Where greasy side chains lie among charged ones, an antibody has to cover the first kind without stranding the second away from water or a partner. That was the problem at this site on bacterial cyclic pyranopterin monophosphate synthase, where a stretch of β-strands lies beside a helix near the end of the chain. None of the antibodies described here was made or assayed, so every structure and every effect on binding is a prediction.

The target sequence was: MNKNNKLEDSLNKIFTTSDYKMVDVSSKEVTHRKALATGEIILGSQIIEMVKTKKMPKGDPLSIAEISGINGAKKTSELIPLCHPLPLNHISVHTEINETNYSIIVYCLVSANSKTGVEMEALSGVNSALLTIYDLSKIVEPNLKITNTKLLVKSGGKKGLWINPDGIPDKIKNTLDL

The starting antibody Fv was: VH: QVQLVQSGAEVKKPGSSVKVSCKASGGSILPSPISWVRQAPGQGLEWMGWILQFFDKTNYAQKFQGRVIITADESSNTAYMELNSLKSEDTAVYYCAKSAPLFLGSARDNVGGAIDIWGQGTMVTVSS VL: DIVLTQTPLSLPVSLGDQASISCRSSQSLLDSDGNTYLHWYLQKPGQSPKLLIYKVSNRYSGVPDRFSGSGSGTDFTLKISRVEAEDLGVYFCSQTKSYTIYTFGAGTKLELK

Predicted starting complex, target first:
């Protein structure tokens, strides 16, 4: 077996022993794709009051969480190894206090002109923001809970508009006439 | 901070159409509801409709249904309001106005869909 | 549509007076989420409207504490504890219940006697 055949056999072995791959999308159409994701961190009444009165020891956690979420969405393919790296058109992260649950709700919306959807970018943005809030809050109370992380809406793929069948927030549902 | 700058004043004849532009700077309009509100001389505020481009959704006041078309262009960060079949009673200042993204607020100012940023207004005069 | 009725339509005052403006809604503005979606705006002469109070009683950023809002259900009040010259103009109530169709009250002109 000559030197070229041995190299080819080694390359084939690498490809056949790795069942994981970044799927070839070269034949897919570029479309305008959008996604909205959400998640929640339960902080308790003490932390919520400190956020509202600007008494958090490390400053306002919500502003830095929104920035961290944008960065997290940009870095999705660095965290999720089989996701395609995508140039994104828009990323925004929004936070809301839920005074009933003593929690902060995070929303991340993403758009791109791409061959794959942007739902993972939206989810990564949410998770990066939630982890940032956790990190800045844990000095007050380390027993915090991140929950309810999910995709709410996506559009622009072959299946068109997708809405989470478990429901979406009333403000968004009413906007869509659902 | 987002700023809204509208196109200049227009004089129109009855039966014609007008299209007013509203360009945003300092932030994207994609996630934000953009309303159009008019004010006839000496009169109150009249909401015409809004667009939320992220959902490709528009809502119109019943009075303007069928005459108003609200659109947005993400690439130019500009919203538009077109009013057709103009009458003399359509003479007014037309404002574009922005609500917080997805009707959220900042965490401190959860404004609940309230309009927090207004353009400078565009005078449209309809006369023969 | 939800109709908002403001009273009075004109409110003459002297500087330093307390002023009170009423807004009544044809339907409850309490939504299923427990929030009440009634807002107040001020339009000074020759200017665009500006947000003063959102969701009944919350002062928007930069609004002086002499402005206060109250009410529930269908009946709402805006109070100015000490009227200043910069407070003159037209006050509008507005509703954004369910975020779908917005309405404004007819306005209350706050003016010097």
């Amino acid at each position: 077996m000559n030197k070229n055949n041995k190299l080819e056999d080694s390359l084939n072995k690498i490809f056949t022993t790795s069942d994981y791959k970044m799927v070839d999308v070269s034949s897919k159409e570029v479309t305008h794709r959008k996604a909205l994701a959400t998640g929640e961190i339960i902080l308790g009444s003490q932390i919520i009051e400190m956020v509202k009165t600007k008494k958090m020891p490390k400053g306002d956690p919500l502003s830095i969480a929104e920035i961290s979420g944008i960065n997290g969405a940009k870095k999705t393919s660095e965290l999720i190894p089989l996701c395609h790296p995508l140039p994104l058109n828009h990323i925004s992260v929004h936070t809301e206090i839920n005074e009933t649950n003593y929690s902060i709700i995070v929303y991340c919306l993403v758009s791109a002109n791409s061959k794959t959807g942007v739902e993972m970018e939206a989810l990564s943005g949410v998770n990066s923001a939630l982890l940032t809030i956790y990190d800045l809050s844990k000095i007050v109370e380390p027993n915090l809970k991140i929950t309810n992380t999910k995709l709410l809406v996506k559009s622009g793929g072959k299946k068109g508009l997708w809405i989470n069948p478990d429901g979406i927030p009333d403000k968004i549902k009413n906007t869509l006439d659902l | 901070q987002v700023q809204l700058v509208q196109s200049g004043a227009e004089v129109k004849k009855p039966g014609s159409s007008v299209k007013v532009s509203c360009k945003a700077s300092g932030g994207s309009i994609l996630p934000s509801p953009i309303s159009w509100v008019r004010q006839a001389p000496g009169q109150g505020l009249e909401w015409m409709g809004w667009i939320l481009q992220f959902f490709d959704k528009t809502n119109y006041a019943q009075k303007f249904q069928g005459r108003v078309i609200i659109t947005a262009d993400e690439s130019s960060n500009t919203a538009y309001m077109e009013l057709n079949s103009l009458k003399s009673e359509d003479t007014a200042v037309y404002y574009c106005a922005k609500s917080a993204p997805l009707f959220l607020g900042s965490a401190r100012d959860n404004v609940g869909g309230a309009i927090d940023i207004w353009g400078q207004g565009t005078m449209v005069t309809v006369s023969s | 549509d939800i109709v908002l009725t403001q009273t009075p339509l004109s409110l003459p005052v002297s500087l330093g007076d307390q002023a009170s403006i009423s807004c009544r809604s044809s339907q409850s503005l309490l939504d299923s989420d427990g929030n009440t979606y009634l807002h107040w705006y001020l339009q000074k002469p020759g200017q665009s409207p500006k947000l003063l109070i959102y969701k009944v009683s919350n002062r928007y950023s930069g609004v002086p504490d002499r402005f206060s809002g109250s009410g529930s259900g269908t009946d709402f009040t805006l109070k100015i504890s000490r009227v200043e010259a910069e407070d003159l103009g037209v006050y509008f109530c507005s509703q954004t219940k369910s975020y779908t169709i917005y309405t404004f009250g007819a306005g209350t002109k706050l003016e010097l006697k």

Residues are numbered sequentially along each chain, not by an antibody numbering scheme. In the starting model, the heavy-chain CDRs covered the target's strands and reached its helix, while the light chain met the target around Lys171 and Asn174.

The first candidate carried heavy-chain Leu104Thr, in CDR-H3, and its predicted binding was weaker. The leucine had rested against Glu96, Tyr107 and Lys171 of the target, whereas the mutant could not be placed reliably. Threonine is shorter and more polar, so it probably covered that surface less well. The starting design was kept.

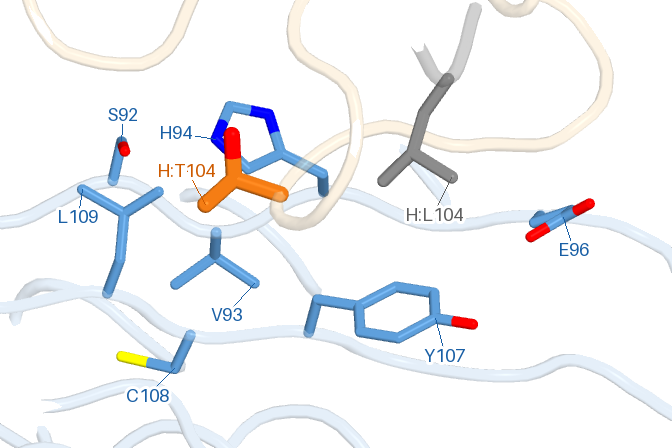
Heavy-chain Leu104Thr is laid onto the earlier pose near target His94, Glu96 and Tyr107, with the old side chain gray, the new one orange and target residues blue. Throughout, dashed lines are the polar contacts of just the one model drawn; the discussion ignores those that don't recur across predictions.

Combining heavy-chain Pro31Tyr and Ala107Arg with light-chain Ser32Lys decreased predicted affinity sharply. In CDR-H1, Pro31 had touched the target's His90 and Leu109. In CDR-H3, Ala107 had met target Leu62 and Ile97, and in CDR-L1, Ser32 had hydrogen-bonded to target Asp170. No dependable pose emerged. All three replacements were bulkier, so crowding is plausible, but no single mutation can be blamed.

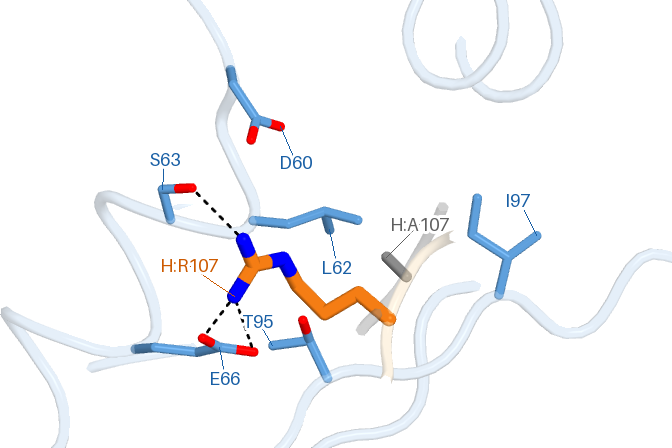
Heavy-chain Ala107Arg is shown with target Asp60, Leu62, Glu66 and Ile97.

Next came heavy-chain Ala107Thr with light-chain Asn35Glu and Tyr99Leu, for which predicted binding was weaker. The threonine put a polar branch where alanine had met target Leu62 and Ile97. The glutamate added charge at a CDR-L1 position with no steady contact, and the leucine removed a CDR-L3 ring that had lain against target Lys171. The pose was too uncertain to show which mattered.

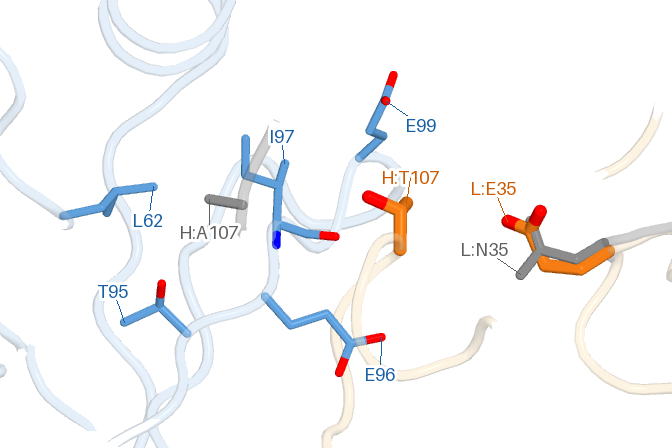
Heavy-chain Ala107Thr and light-chain Asn35Glu are laid onto the earlier pose, with target Leu62, Glu96, Ile97 and Glu99.

Heavy-chain Arg108Ser, on its own, decreased predicted affinity. This CDR-H3 arginine had formed a salt bridge with target Asp60, although it also sat near the like charge of target Lys54. Serine has neither the charge nor the reach for such a bridge, and the mutant's position on the target was unresolved. The attraction may have been worth more than the repulsion cost.

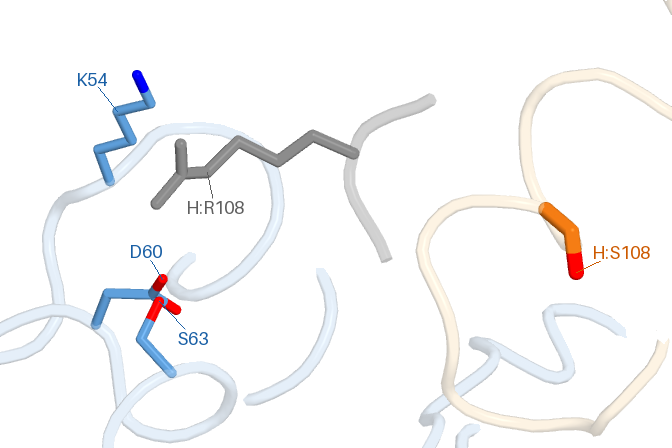
Heavy-chain Arg108Ser is laid onto the earlier pose beside target Lys54, Asp60 and Ser63.

With heavy-chain Gly105Lys and Arg108Lys and light-chain Tyr99Asp, predicted binding was stronger. Heavy-chain Lys108 kept a positive charge but paired with target Glu99 instead of Asp60, no longer close to Lys54. Light-chain Asp99 replaced a ring's contact with target Lys171 by a salt bridge, and made hydrogen bonds with Asn174 and Thr175. Heavy-chain Lys105 lay against that same target lysine despite their like charges, where glycine had only grazed Thr95.

Some contacts disappeared, including the salt bridge from heavy-chain Lys57 to target Asp177. The new charge pairs may have outweighed these losses, though the credit belongs to the set. This became the best design so far, and all three mutations were carried forward.

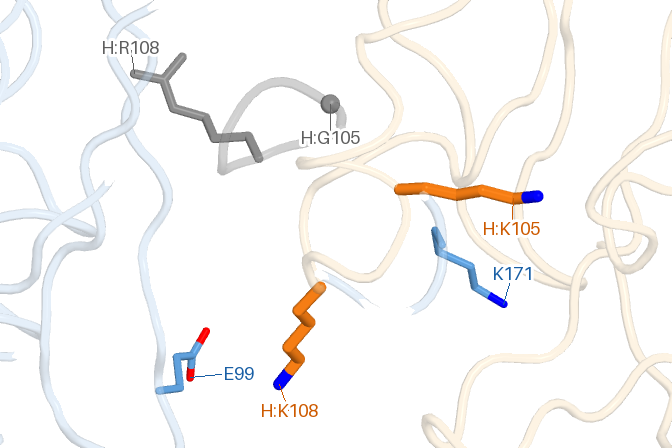
Heavy-chain Arg108Lys and Gly105Lys are shown with target Glu99 and Lys171, with the old binder laid onto the new pose.

Predicted affinity decreased greatly when heavy-chain Pro31Gly, Phe55Leu and Leu104Ala were added to that design. Phe55, in CDR-H2, had nestled against the target's Val153, Ile172 and Leu176. Leu104 had leaned on target Tyr107, while Pro31 had made only glancing contacts. Each mutation removed nonpolar bulk, and glycine could also have loosened CDR-H1. Together these changes may explain why no convincing pose remained.

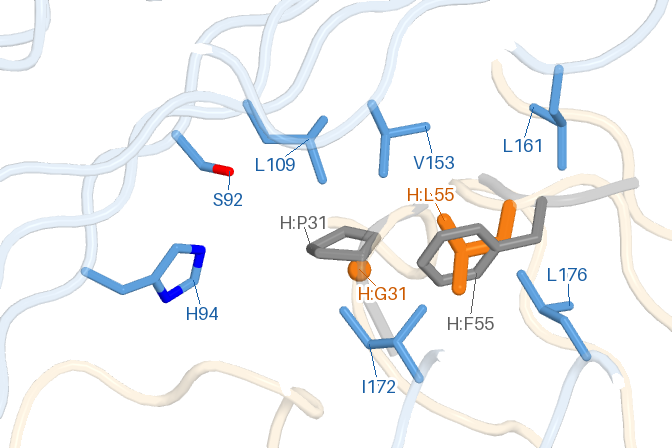
Heavy-chain Phe55Leu and Pro31Gly are laid onto the earlier pose, with target Leu109, Val153, Ile172 and Leu176.

Another candidate joined heavy-chain Gln53Met and Leu102Phe to the light-chain reversion Asp99Tyr, and predicted affinity increased. In CDR-H3, Leu102 had touched target Thr175, but the larger phenylalanine reached the nonpolar Leu36 and Ile168. The restored light-chain tyrosine gave up the aspartate's polar contacts and settled on target Ile172 and Thr175. In CDR-H2, Met53 only brushed target Lys34, with which Gln53 had made a backbone hydrogen bond.

The pose shifted too, bringing heavy-chain Trp50 onto target Leu176 and Phe55 onto Leu178. Better hydrophobic coverage is a reasonable explanation, although no mutation was isolated. All three entered the best design so far.

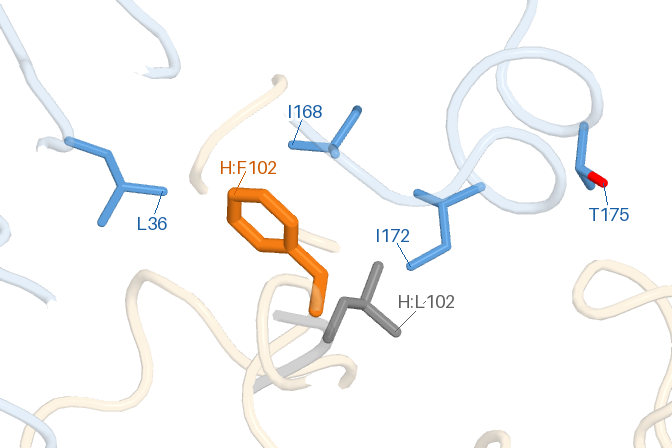
Heavy-chain Leu102Phe is shown among target Leu36, Ile168, Ile172 and Thr175.

The single mutation heavy-chain Phe55Tyr made predicted binding much weaker. The phenylalanine had been sitting among three target leucines, Leu161, Leu176 and Leu178, and the tyrosine variant had no trustworthy pose. Tyrosine adds only a hydroxyl, but in such a pocket that group probably lacked either room or a hydrogen-bonding partner.

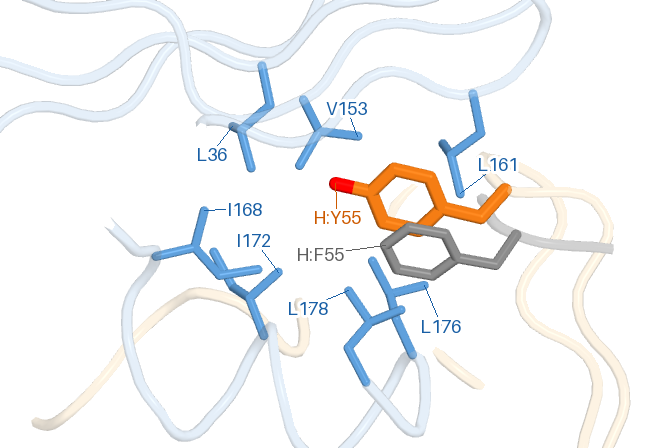
Heavy-chain Phe55Tyr is shown with target Val153, Leu161, Leu176 and Leu178.

Heavy-chain Phe54Leu and Leu104Phe, together with light-chain Tyr99Phe, brought a large decrease in predicted affinity. In CDR-H2, Phe54 had covered target Lys34, Leu109 and Val153 and made a backbone hydrogen bond with Lys34. Heavy-chain Leu104 had fitted against target Glu96 and Tyr107, and light-chain Tyr99 against Ile172 and Thr175. The complex could not be modelled with confidence. The replacements were all hydrophobic, which suggests that shape, or the lost hydroxyl, mattered beyond greasiness.

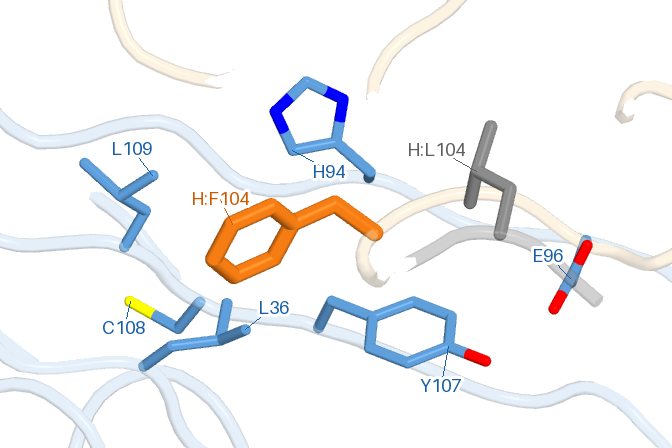
Heavy-chain Leu104Phe is laid onto the earlier pose near target His94, Glu96 and Tyr107.

Predicted binding was stronger after heavy-chain Ser106Gln, in CDR-H3. Serine had offered a backbone hydrogen bond with target Glu96. Glutamine kept it and also lay across Glu96, Asn98 and Ile105 on the target's strands. Its longer, uncharged side chain probably suited this partly polar surface by adding coverage. Elsewhere, heavy-chain Phe55 regained target Val153, and Asp56 formed a salt bridge with target Lys34. The mutation was retained in the best design so far.

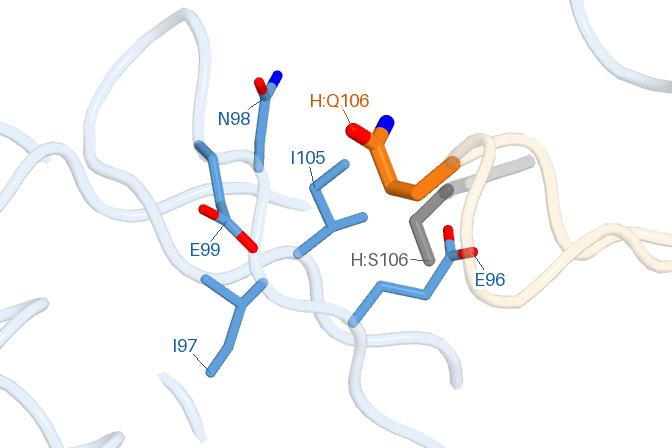
Heavy-chain Ser106Gln is shown with target Glu96, Ile97, Asn98 and Ile105.

For the heavy-chain trio Leu52Met, Phe54Leu and Phe103Arg, predicted binding was far weaker. Leu52 had scarcely reached target Leu176, but both phenylalanines were well engaged: Phe54 with target Lys34, Leu109 and Val153, and Phe103 with Leu36, His94 and Tyr107. No reliable arrangement was found. Losing both rings and bringing a charge onto a largely nonpolar patch were likely costs, though their shares are unknown.

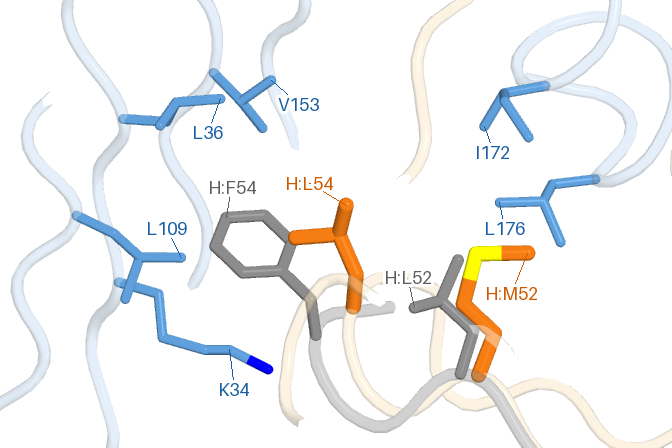
Heavy-chain Phe54Leu and Leu52Met are laid onto the earlier pose, with target Lys34, Leu109, Val153 and Leu176.

Light-chain Tyr102Ala, in CDR-L3, increased predicted affinity. Neither side chain touched the target consistently, so direct contacts do not explain the result. Removing the ring may have let neighbouring loops resettle. Light-chain Ile101 now met target Thr175, heavy-chain Leu52 met Leu176, and heavy-chain Phe103 gained a backbone hydrogen bond with Tyr107, while some other CDR-H3 contacts lapsed. The alanine was carried into the best design so far.

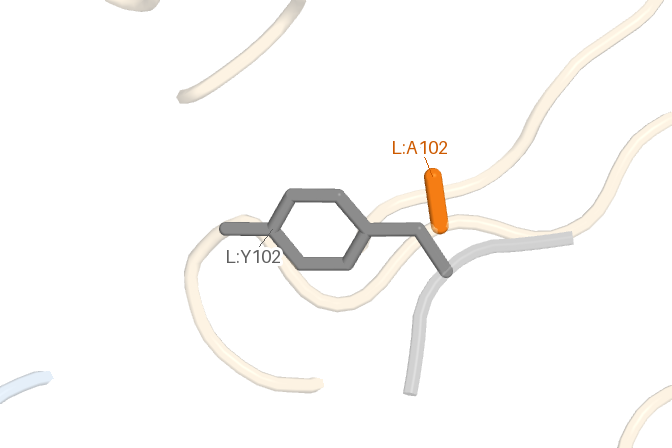
Light-chain Tyr102Ala is shown with no target residue close enough to be drawn.

Introducing light-chain Tyr37Arg, in CDR-L1, decreased predicted affinity steeply. The tyrosine had rested against target Lys171. Arginine still did so, but it placed one positive charge beside another, and repulsion is the likely cause. Light-chain contacts with target Thr175 also thinned, and a new salt bridge from light-chain Asp31 to Lys171 was not enough to compensate.

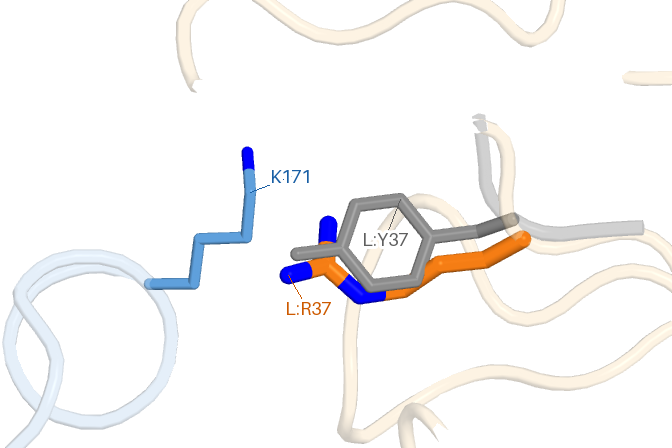
Light-chain Tyr37Arg is shown beside target Lys171.

A candidate bearing heavy-chain Gln106Thr and light-chain Ser98Asp and Tyr99Ser had weaker predicted binding. The threonine added a hydrogen bond with target Glu96 but lost the glutamine's reach to Ile97 and Asn98. Light-chain Asp98, like the serine before it, hardly touched the target. Light-chain Ser99 hydrogen-bonded to target Thr175 but gave up the ring's packing on Lys171, Ile172 and Thr175. The polar contacts apparently did not repay the lost coverage, and these mutations were dropped.

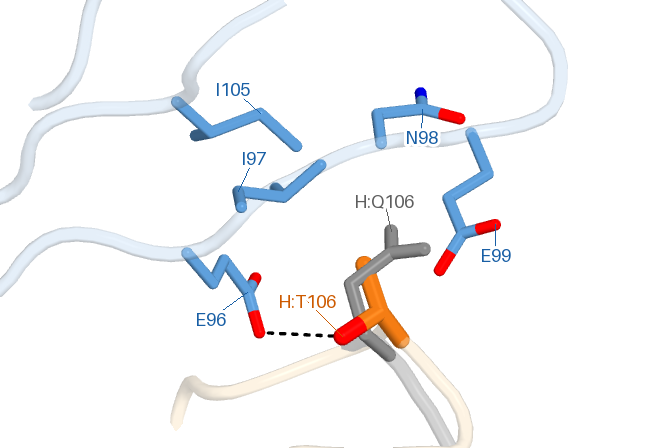
Heavy-chain Gln106Thr is shown with target Glu96, Ile97 and Asn98.

The best design overall was therefore the one completed by light-chain Tyr102Ala. It also carried heavy-chain Gln53Met, Leu102Phe, Gly105Lys, Ser106Gln and Arg108Lys, with light-chain position 99 back at tyrosine. Its predicted binding was much stronger than that of the start, and its interface was modelled with confidence.

Its sequence was: VH: QVQLVQSGAEVKKPGSSVKVSCKASGGSILPSPISWVRQAPGQGLEWMGWILMFFDKTNYAQKFQGRVIITADESSNTAYMELNSLKSEDTAVYYCAKSAPFFLKQAKDNVGGAIDIWGQGTMVTVSS VL: DIVLTQTPLSLPVSLGDQASISCRSSQSLLDSDGNTYLHWYLQKPGQSPKLLIYKVSNRYSGVPDRFSGSGSGTDFTLKISRVEAEDLGVYFCSQTKSYTIATFGAGTKLELK

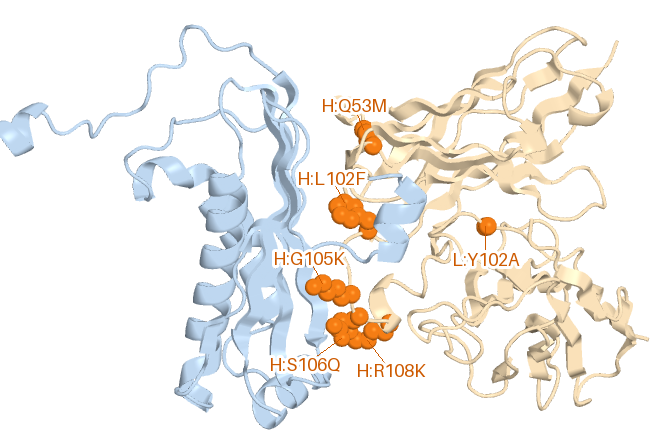
The whole final complex is shown with the target pale blue, the binder pale orange and the side chains that differ from the start as orange spheres.

The predictions favored a hydrophobic centre with well-matched polar edges. Heavy-chain phenylalanines carried that centre: Phe54 on target Lys34, Leu109 and Val153, Phe55 among Val153, Leu161, Leu176 and Leu178, Phe102 on Leu36 and Ile168, and Phe103 on Leu36, His94 and Tyr107. Along the strand bearing target Glu96, they favored leucine at heavy-chain 104, a long neutral glutamine at 106 and a long basic side chain at 108. Target Lys34 was paired with heavy-chain Asp56. The helix around target Lys171 and Thr175 suited tyrosines at light-chain 37 and 99, helped indirectly by a small residue at light-chain 102.

The clearest things to avoid, each predicted from a lone mutation, were a hydroxyl on the ring at heavy-chain 55, a short polar residue at heavy-chain 104 or 108, and arginine at light-chain 37 beside the target's Lys171.